The target was a bacterial MIP18 family-like domain-containing protein.

Target sequence: MDLKDKVIERLKTVIDAETGMDVISMRLIKDLMITNESKVSFKFRPSSSVCPLVFPLAFKIQKAVKEIEEVKELKMVVTDHQMSEELNNLLRAD

Starting antibody Fv, with heavy (HC) and light (LC) chains each numbered sequentially: VH: QVQLQQSGPELVKPGASVKMSCKASGYRMHKYSMGWVKQRTGQGLEWIGEISPADGKAYYNEKFKDKATLTADKSSNTAYMQLSSLTSEDSAVYFCARTFKGLGFHLDYWGQGTTVTVSS VL: DIELTQSPASLSASVGETVTITCRASGNVGISVAWYQQKQGKSPQLLVYKAMVLEDGVPSRFSGSGSGTQYSLKINSLQPEDFGSYYCQHRSKNAELTFGGGTKLEIK

Structure prediction before any mutation:
Amino acid sequence: MDLKDKVIERLKTVIDAETGMDVISMRLIKDLMITNESKVSFKFRPSSSVCPLVFPLAFKIQKAVKEIEEVKELKMVVTDHQMSEELNNLLRAD
Amino acid sequence: QVQLQQSGPELVKPGASVKMSCKASGYRMHKYSMGWVKQRTGQGLEWIGEISPADGKAYYNEKFKDKATLTADKSSNTAYMQLSSLTSEDSAVYFCARTFKGLGFHLDYWGQGTTVTVSS
Amino acid sequence: DIELTQSPASLSASVGETVTITCRASGNVGISVAWYQQKQGKSPQLLVYKAMVLEDGVPSRFSGSGSGTQYSLKINSLQPEDFGSYYCQHRSKNAELTFGGGTKLEIK
């Protein structure tokens, strides 16, 4: 199983508490790309542009991907949310 | 199915040393550190320190730097803590607990604890 | 180093009530706060990390909030299994990990 498949399978375990659905099935992960077999990047586009529950979901997504053994670097960008700048600053600080 | 299995209870004499183990299963250790936490009967939680099995580096609470020695064996997925120069103040339950090195702000899985009793 | 002061030290409440436990940090700790539950005779269990992220498997009646120096753990509709001790915890990157003094929750 290559790294892209491992990331997708791991993200299927991340459940949105509001919907009970995983973030892959909800199509919240955009532009997933793997470089150098170790660097992961994608956009997280929340289903709501205003709901503050984007924060815990984004942290769960980040943790899930960073826990994959082969992942050396993660670039995750939250888009299309009123608080995306603040959340992106918090995600980068980790 | 992350599991942290700790070694059994220890009854020891003052002035002696004791070494306890924490065997990890259900995950790959290189991205994680193993923390150690002390709890005396009826008391709160005290962080002793942590060991990174990937590089063997340990970080200690200043209070415990002359009491505890943390080591790890990556091949057996086991972390160890040795307590030296035991006194009655060292009688406690000792927990191991896992933290993610890249997001190491919390302890997500805990062992069942090892009871150490120091008696004359 | 950062000190964490929990209040109250002990609390009695009835099933169905809502309770709030607080944790005050001696300096700004951002969202780097976790909460643990410890039932009598058991290991602690993680409830909340990053001040507000509920750990998987934790009932939704638990919630965490706060930033800066003031943090709260709220338990809605208290259940008999919620009896035990609760600890807040802080750690910044590459620093010592600190626990609050604990709050003992007793069910009336």

Every structure and binding effect described here was predicted by computation, not measured.

The first mutant combined HC Y32M with LC I31M+V53I+K93R. Originally, LC I31 lay against target F59 and L90, and LC V53 against target P56, F59 and K60, while HC Y32 and LC K93 grazed target E67 and A93, respectively. This binder was predicted to fall far short of its parent, the starting design. No reliable pose emerged to explain why, and the set was discarded.

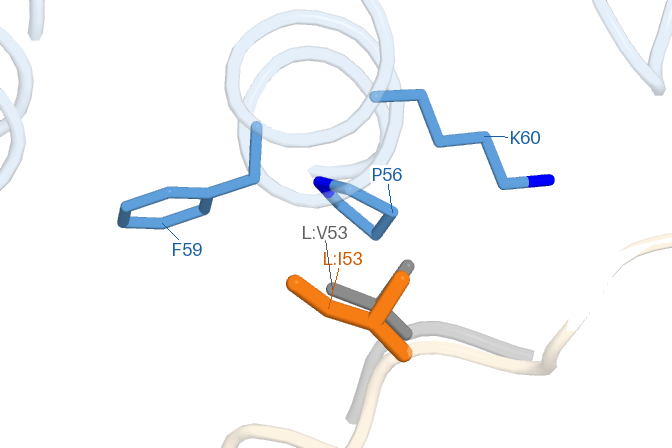
LC V53I beside target P56, F59 and K60, with the old side chain gray, the new orange and target residues blue. Here and below, any dashes link polar atoms that lie close in one sampled model; a bond that most other predictions lack is treated as absent in the text.

HC F100R replaced a CDR-H3 ring that rested on target K66 and E67. The modelled interaction was severely undermined, so phenylalanine stayed. Arginine still met K66 and hydrogen-bonded to its backbone, but left E67, while HC L103 lost target D94. A ring probably suited the carbon stretches of these charged side chains better than another charge did.

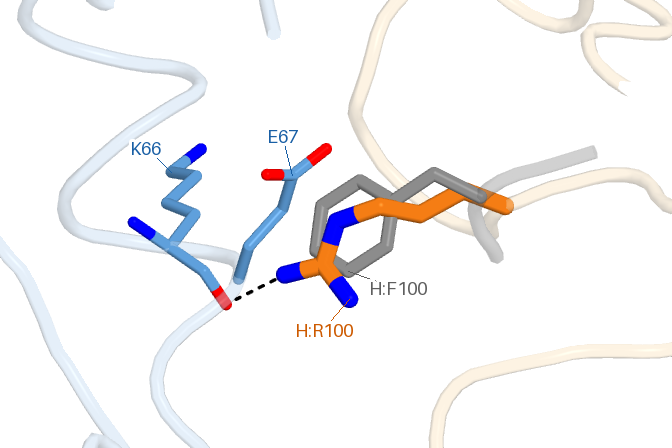
HC F100R beside target K66 and E67.

HC G104R changed a CDR-H3 glycine that had no lasting contact with the target. Binding was expected to be stronger, and this mutant became the parent. Arginine found no steady partner either, so the contacts left the gain unexplained.

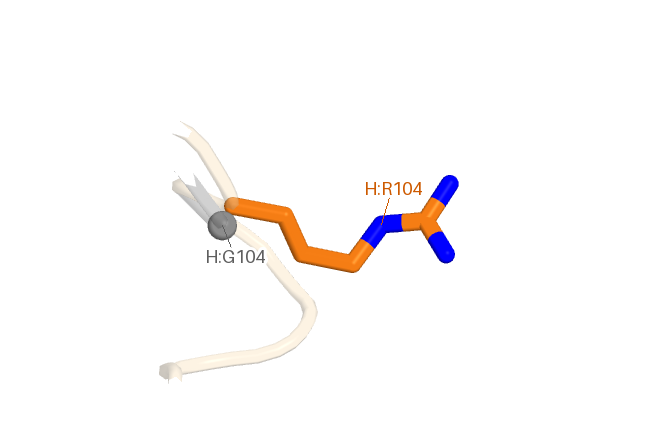
HC G104R, with no target residue near enough to draw.

Next came HC S33A+S52D+L103G with LC I31L. Neither serine had engaged the target, whereas HC L103 touched target K63 and D94, and LC I31 touched target F59 and L90. The substitutions left the predicted hold tighter, and all were carried forward. LC L31 now also reached target F55, while HC G103 only skimmed target A93 and D94, and HC A33 and D52 stayed unengaged. In CDR-H3, R104 gained a backbone hydrogen bond to target D94, F105 settled on target K66, and H106 on target K63. Glycine may have let this loop reseat while leucine covered more hydrophobic surface, but their effects could not be separated.

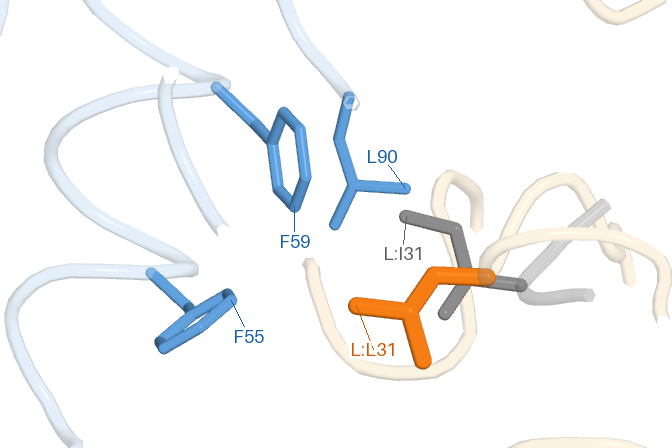
LC I31L beside target F55, F59 and L90.

LC V53L lengthened a CDR-L2 side chain nestled against target P56, F59 and K60. The computed consequence for complex formation was a loss, and valine was retained. Leucine kept those neighbours, but LC M52 lost target F59 and LC E55 lost its salt bridge to target K63. HC R104 did reach target A93, and HC D108 moved away from the like-charged target E67. The extra bulk perhaps nudged CDR-L2 out of place.

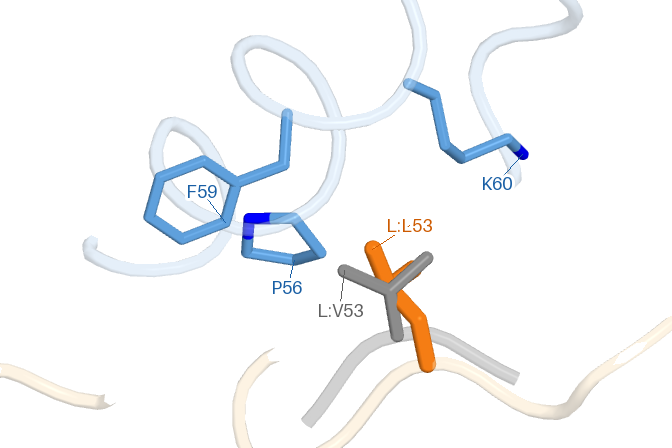
LC V53L beside target P56, F59 and K60.

HC F105I exchanged the ring lying on target K66 and D94 for a branched aliphatic group. Following this substitution, predicted binding was sharply reduced, and the parent stood. Isoleucine made no lasting contact, HC R104 lost its bond to target D94, and HC H106 came off target K63, although HC G102 gained a backbone hydrogen bond to target K66. The ring seemed to brace the surrounding loop.

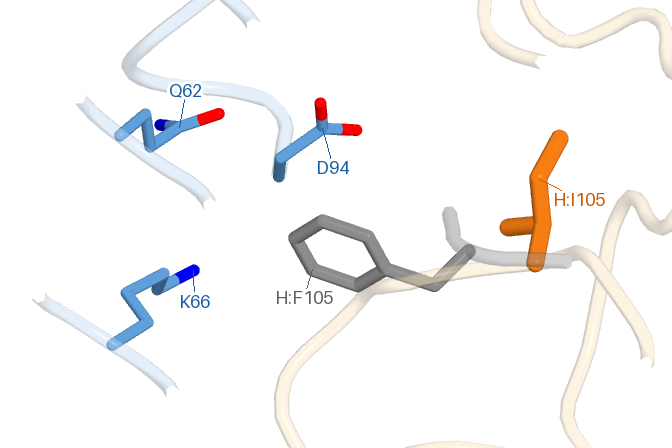
HC F105I beside target Q62, K66 and D94.

HC Y32F removed the hydroxyl from a CDR-H1 residue that brushed target E67. The binder bearing it outperformed the parent in the predictions and replaced it. Phenylalanine remained marginal to the interface, but HC F100 gained target K63 and HC F105 gained target Q62. The benefit may therefore have been indirect, through the seating of CDR-H3.

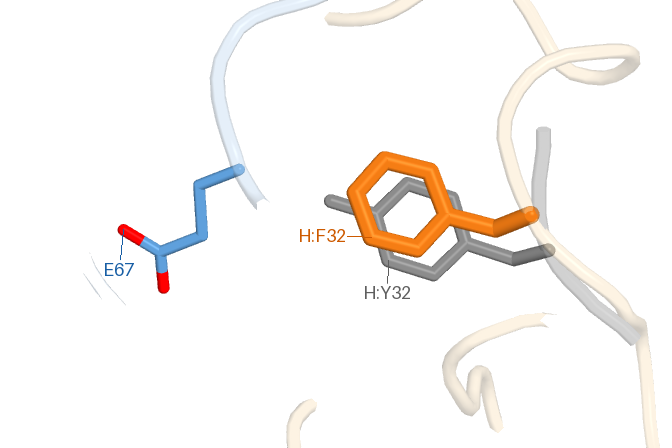
HC Y32F beside target E67.

HC R104M altered the residue that formed a backbone hydrogen bond with target D94. The modelled interaction was greatly weakened as a result, so arginine stayed. Methionine merely grazed D94, and HC F105 lost target Q62. Arginine's positive charge plausibly helped hold the loop near the acidic D94.

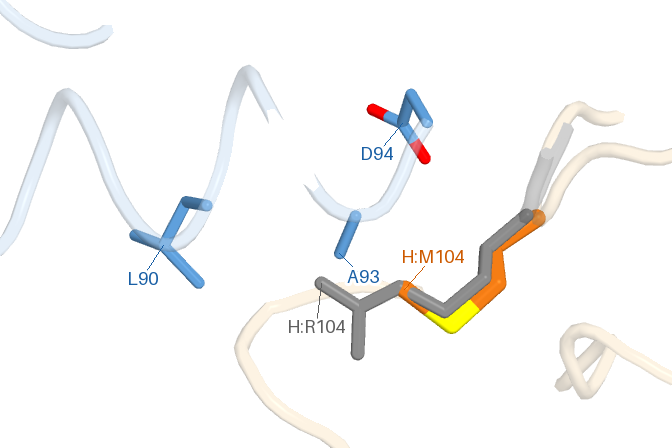
HC R104M beside target L90, A93 and D94.

HC H30Y enlarged a CDR-H1 residue in glancing contact with target E69. Binding was expected to be weaker than the parent's, and the mutant was dropped. Tyrosine actually lay more fully against E69, so the contacts did not account for the decline.

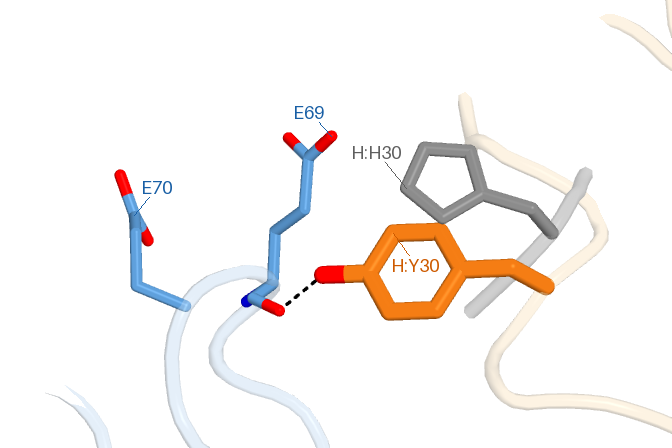
HC H30Y beside target E69 and E70.

HC R28T+F105L was paired with LC L31R+Y49W. In the parent, HC R28 formed a salt bridge with target E69, and HC F105 met target Q62, K66 and D94. LC L31 covered target F55, F59 and L90, and framework LC Y49 touched target K63. The combination left the predicted hold far looser and was rejected. HC T28 traded the salt bridge for a hydrogen bond, HC L105 disengaged, and LC R31 abandoned the hydrophobic patch to pair with target E86. LC W49 added target F59 and K60, but the bonds from HC R104 and LC E55 to the target disappeared. The new contacts apparently could not repay those lost.

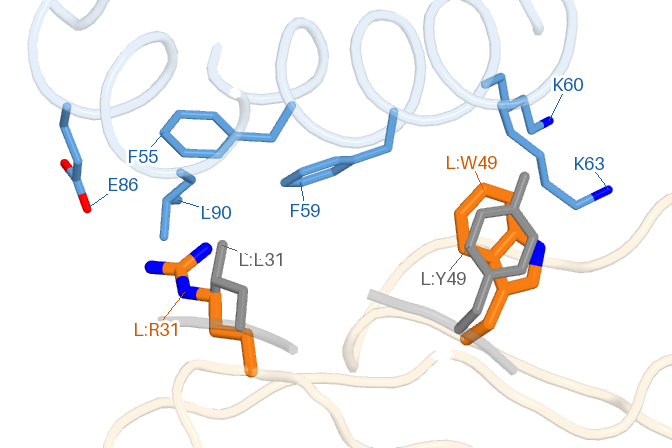
LC L31R+Y49W beside target F55, F59, K60, K63, E86 and L90.

Another mutant joined HC G103L+R104S+H106V to LC A95S. HC G103 had skimmed target A93 and D94, HC R104 bonded to D94, HC H106 leaned on target K63, and LC A95 was unengaged. The computed effect on complex formation was a large loss, leaving the parent in place. HC L103 and S104 made only faint contacts, HC V106 and LC S95 made no steady ones, and LC L31 lost target F55. A disturbed CDR-H3 was the likely cause, though no single substitution could be blamed.

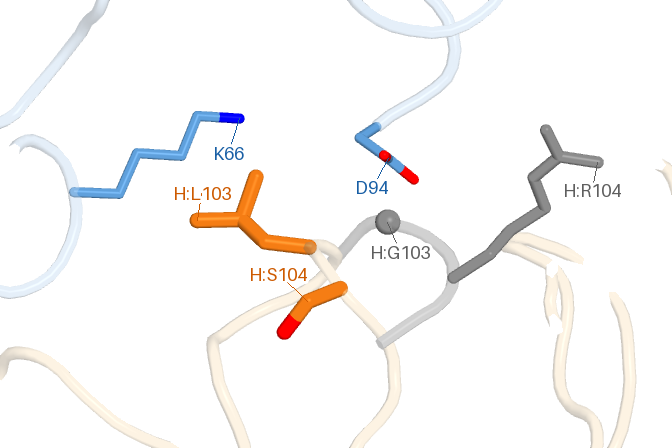
HC G103L+R104S beside target K66 and D94, with the old binder laid onto the new pose.

LC L31S put a small polar residue where leucine had covered target F55, F59 and L90. Afterwards, predicted binding fell steeply, and leucine was kept. The complex could not be modelled with confidence, but serine presumably offered too little nonpolar surface for this patch.

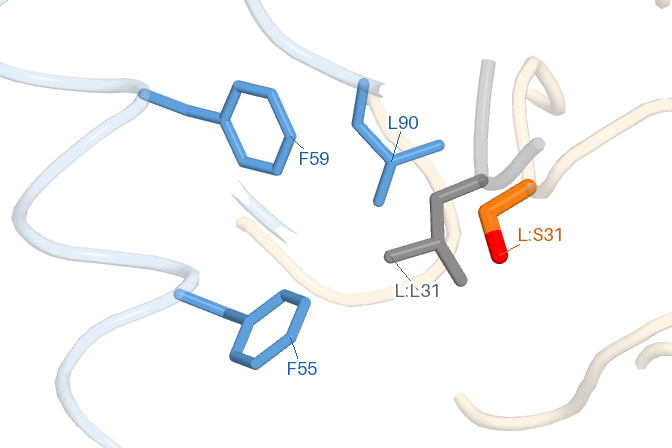
LC L31S beside target F55, F59 and L90.

HC F105L, now alone, replaced the ring contacting target Q62, K66 and D94. This binder was predicted to underperform the parent by a wide margin and was set aside. Leucine retained only D94. As with isoleucine, hydrophobicity seemed insufficient without the ring's reach and flat face.

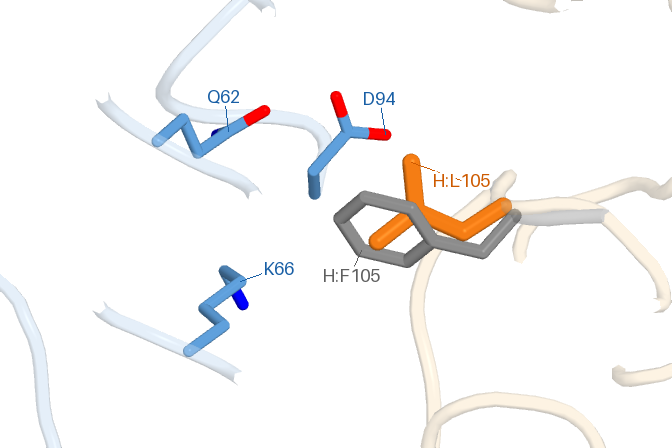
HC F105L beside target Q62, K66 and D94.

HC F32V shrank the residue that lightly touched target E67. The modelled interaction was badly undermined, and the parent was unchanged. No dependable pose was obtained. Since both tyrosine and phenylalanine had supported a defined complex, a ring here might have propped up the neighbouring loops.

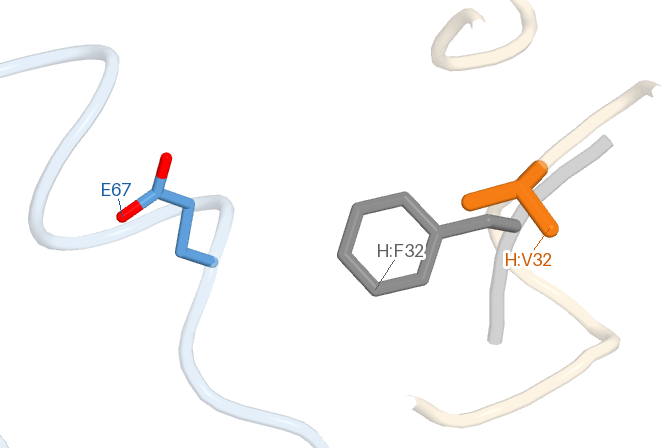
HC F32V beside target E67.

LC K93R preserved the charge of a CDR-L3 residue just within reach of target A93. Binding was expected to be on par with the parent's, so lysine remained. Arginine rested more fully on A93, but this peripheral contact appeared to add little.

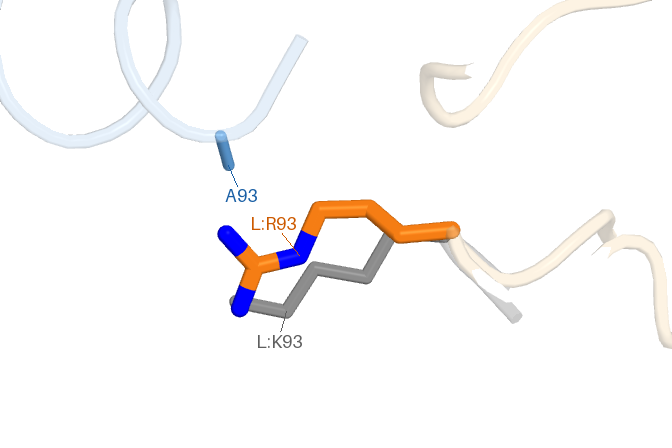
LC K93R beside target A93.

HC F32Y+F105L+H106I was combined with LC V53T. Beforehand, HC F32 brushed target E67, HC F105 met target Q62, K66 and D94, HC H106 touched target K63, and LC V53 sat against target P56, F59 and K60. These substitutions left the predicted hold much looser, and none was kept. HC Y32 grazed target K66 and E67, and HC I106 retained K63, but HC L105 disengaged, and LC T53, L31 and M52 all lost target F59. HC F105L had been costly alone, and uncovering F59 may also have contributed.

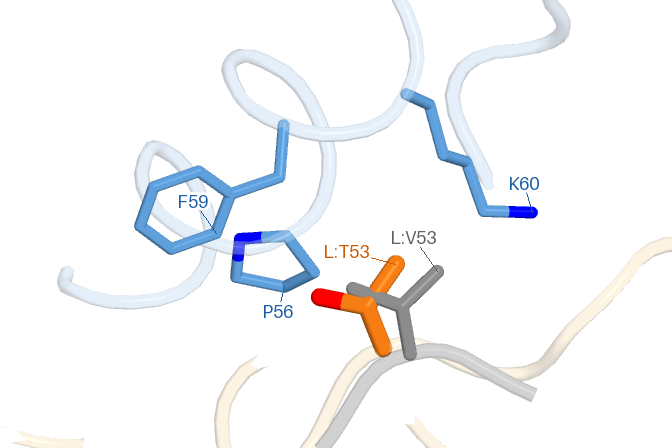
LC V53T beside target P56, F59 and K60.

The best design overall carried HC Y32F+S33A+S52D+L103G+G104R and LC I31L. It was predicted to bind far better than the starting antibody, with a confidently modelled interface.

Final sequence: VH: QVQLQQSGPELVKPGASVKMSCKASGYRMHKFAMGWVKQRTGQGLEWIGEIDPADGKAYYNEKFKDKATLTADKSSNTAYMQLSSLTSEDSAVYFCARTFKGGRFHLDYWGQGTTVTVSS VL: DIELTQSPASLSASVGETVTITCRASGNVGLSVAWYQQKQGKSPQLLVYKAMVLEDGVPSRFSGSGSGTQYSLKINSLQPEDFGSYYCQHRSKNAELTFGGGTKLEIK

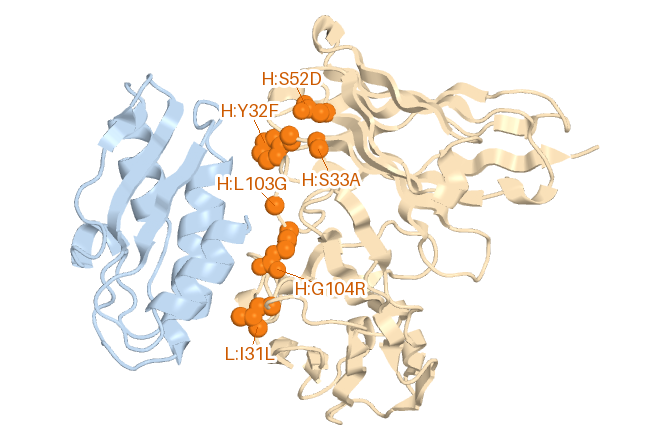
The whole final complex, with the target pale blue, the binder pale orange and side chains that differ from the start as orange spheres.

Taken together, the predictions favored nonpolar cover for target F55, P56, F59 and L90, supplied by leucine at LC 31, methionine at LC 52 and compact valine at LC 53. Along the target helix bearing Q62, K63, K66 and E67, they favored aromatic rings at HC 100 and 105. They also preferred arginine at HC 104, near target D94, and phenylalanine at HC 32, probably as loop support.

Polar contacts completed the modelled interface, though none of these binder positions was varied alone. HC R28 paired with target E69, LC K50 with target D94 and LC E55 with target K63, while HC K31 hydrogen-bonded to the target backbone at K66, I68 and V71.

The predictions disfavored aliphatic replacements at HC 32 or 105, arginine at HC 100, methionine at HC 104, tyrosine at HC 30, serine at LC 31 and leucine at LC 53. They rewarded preserving the central rings and hydrophobic cover more than adding contacts at the rim.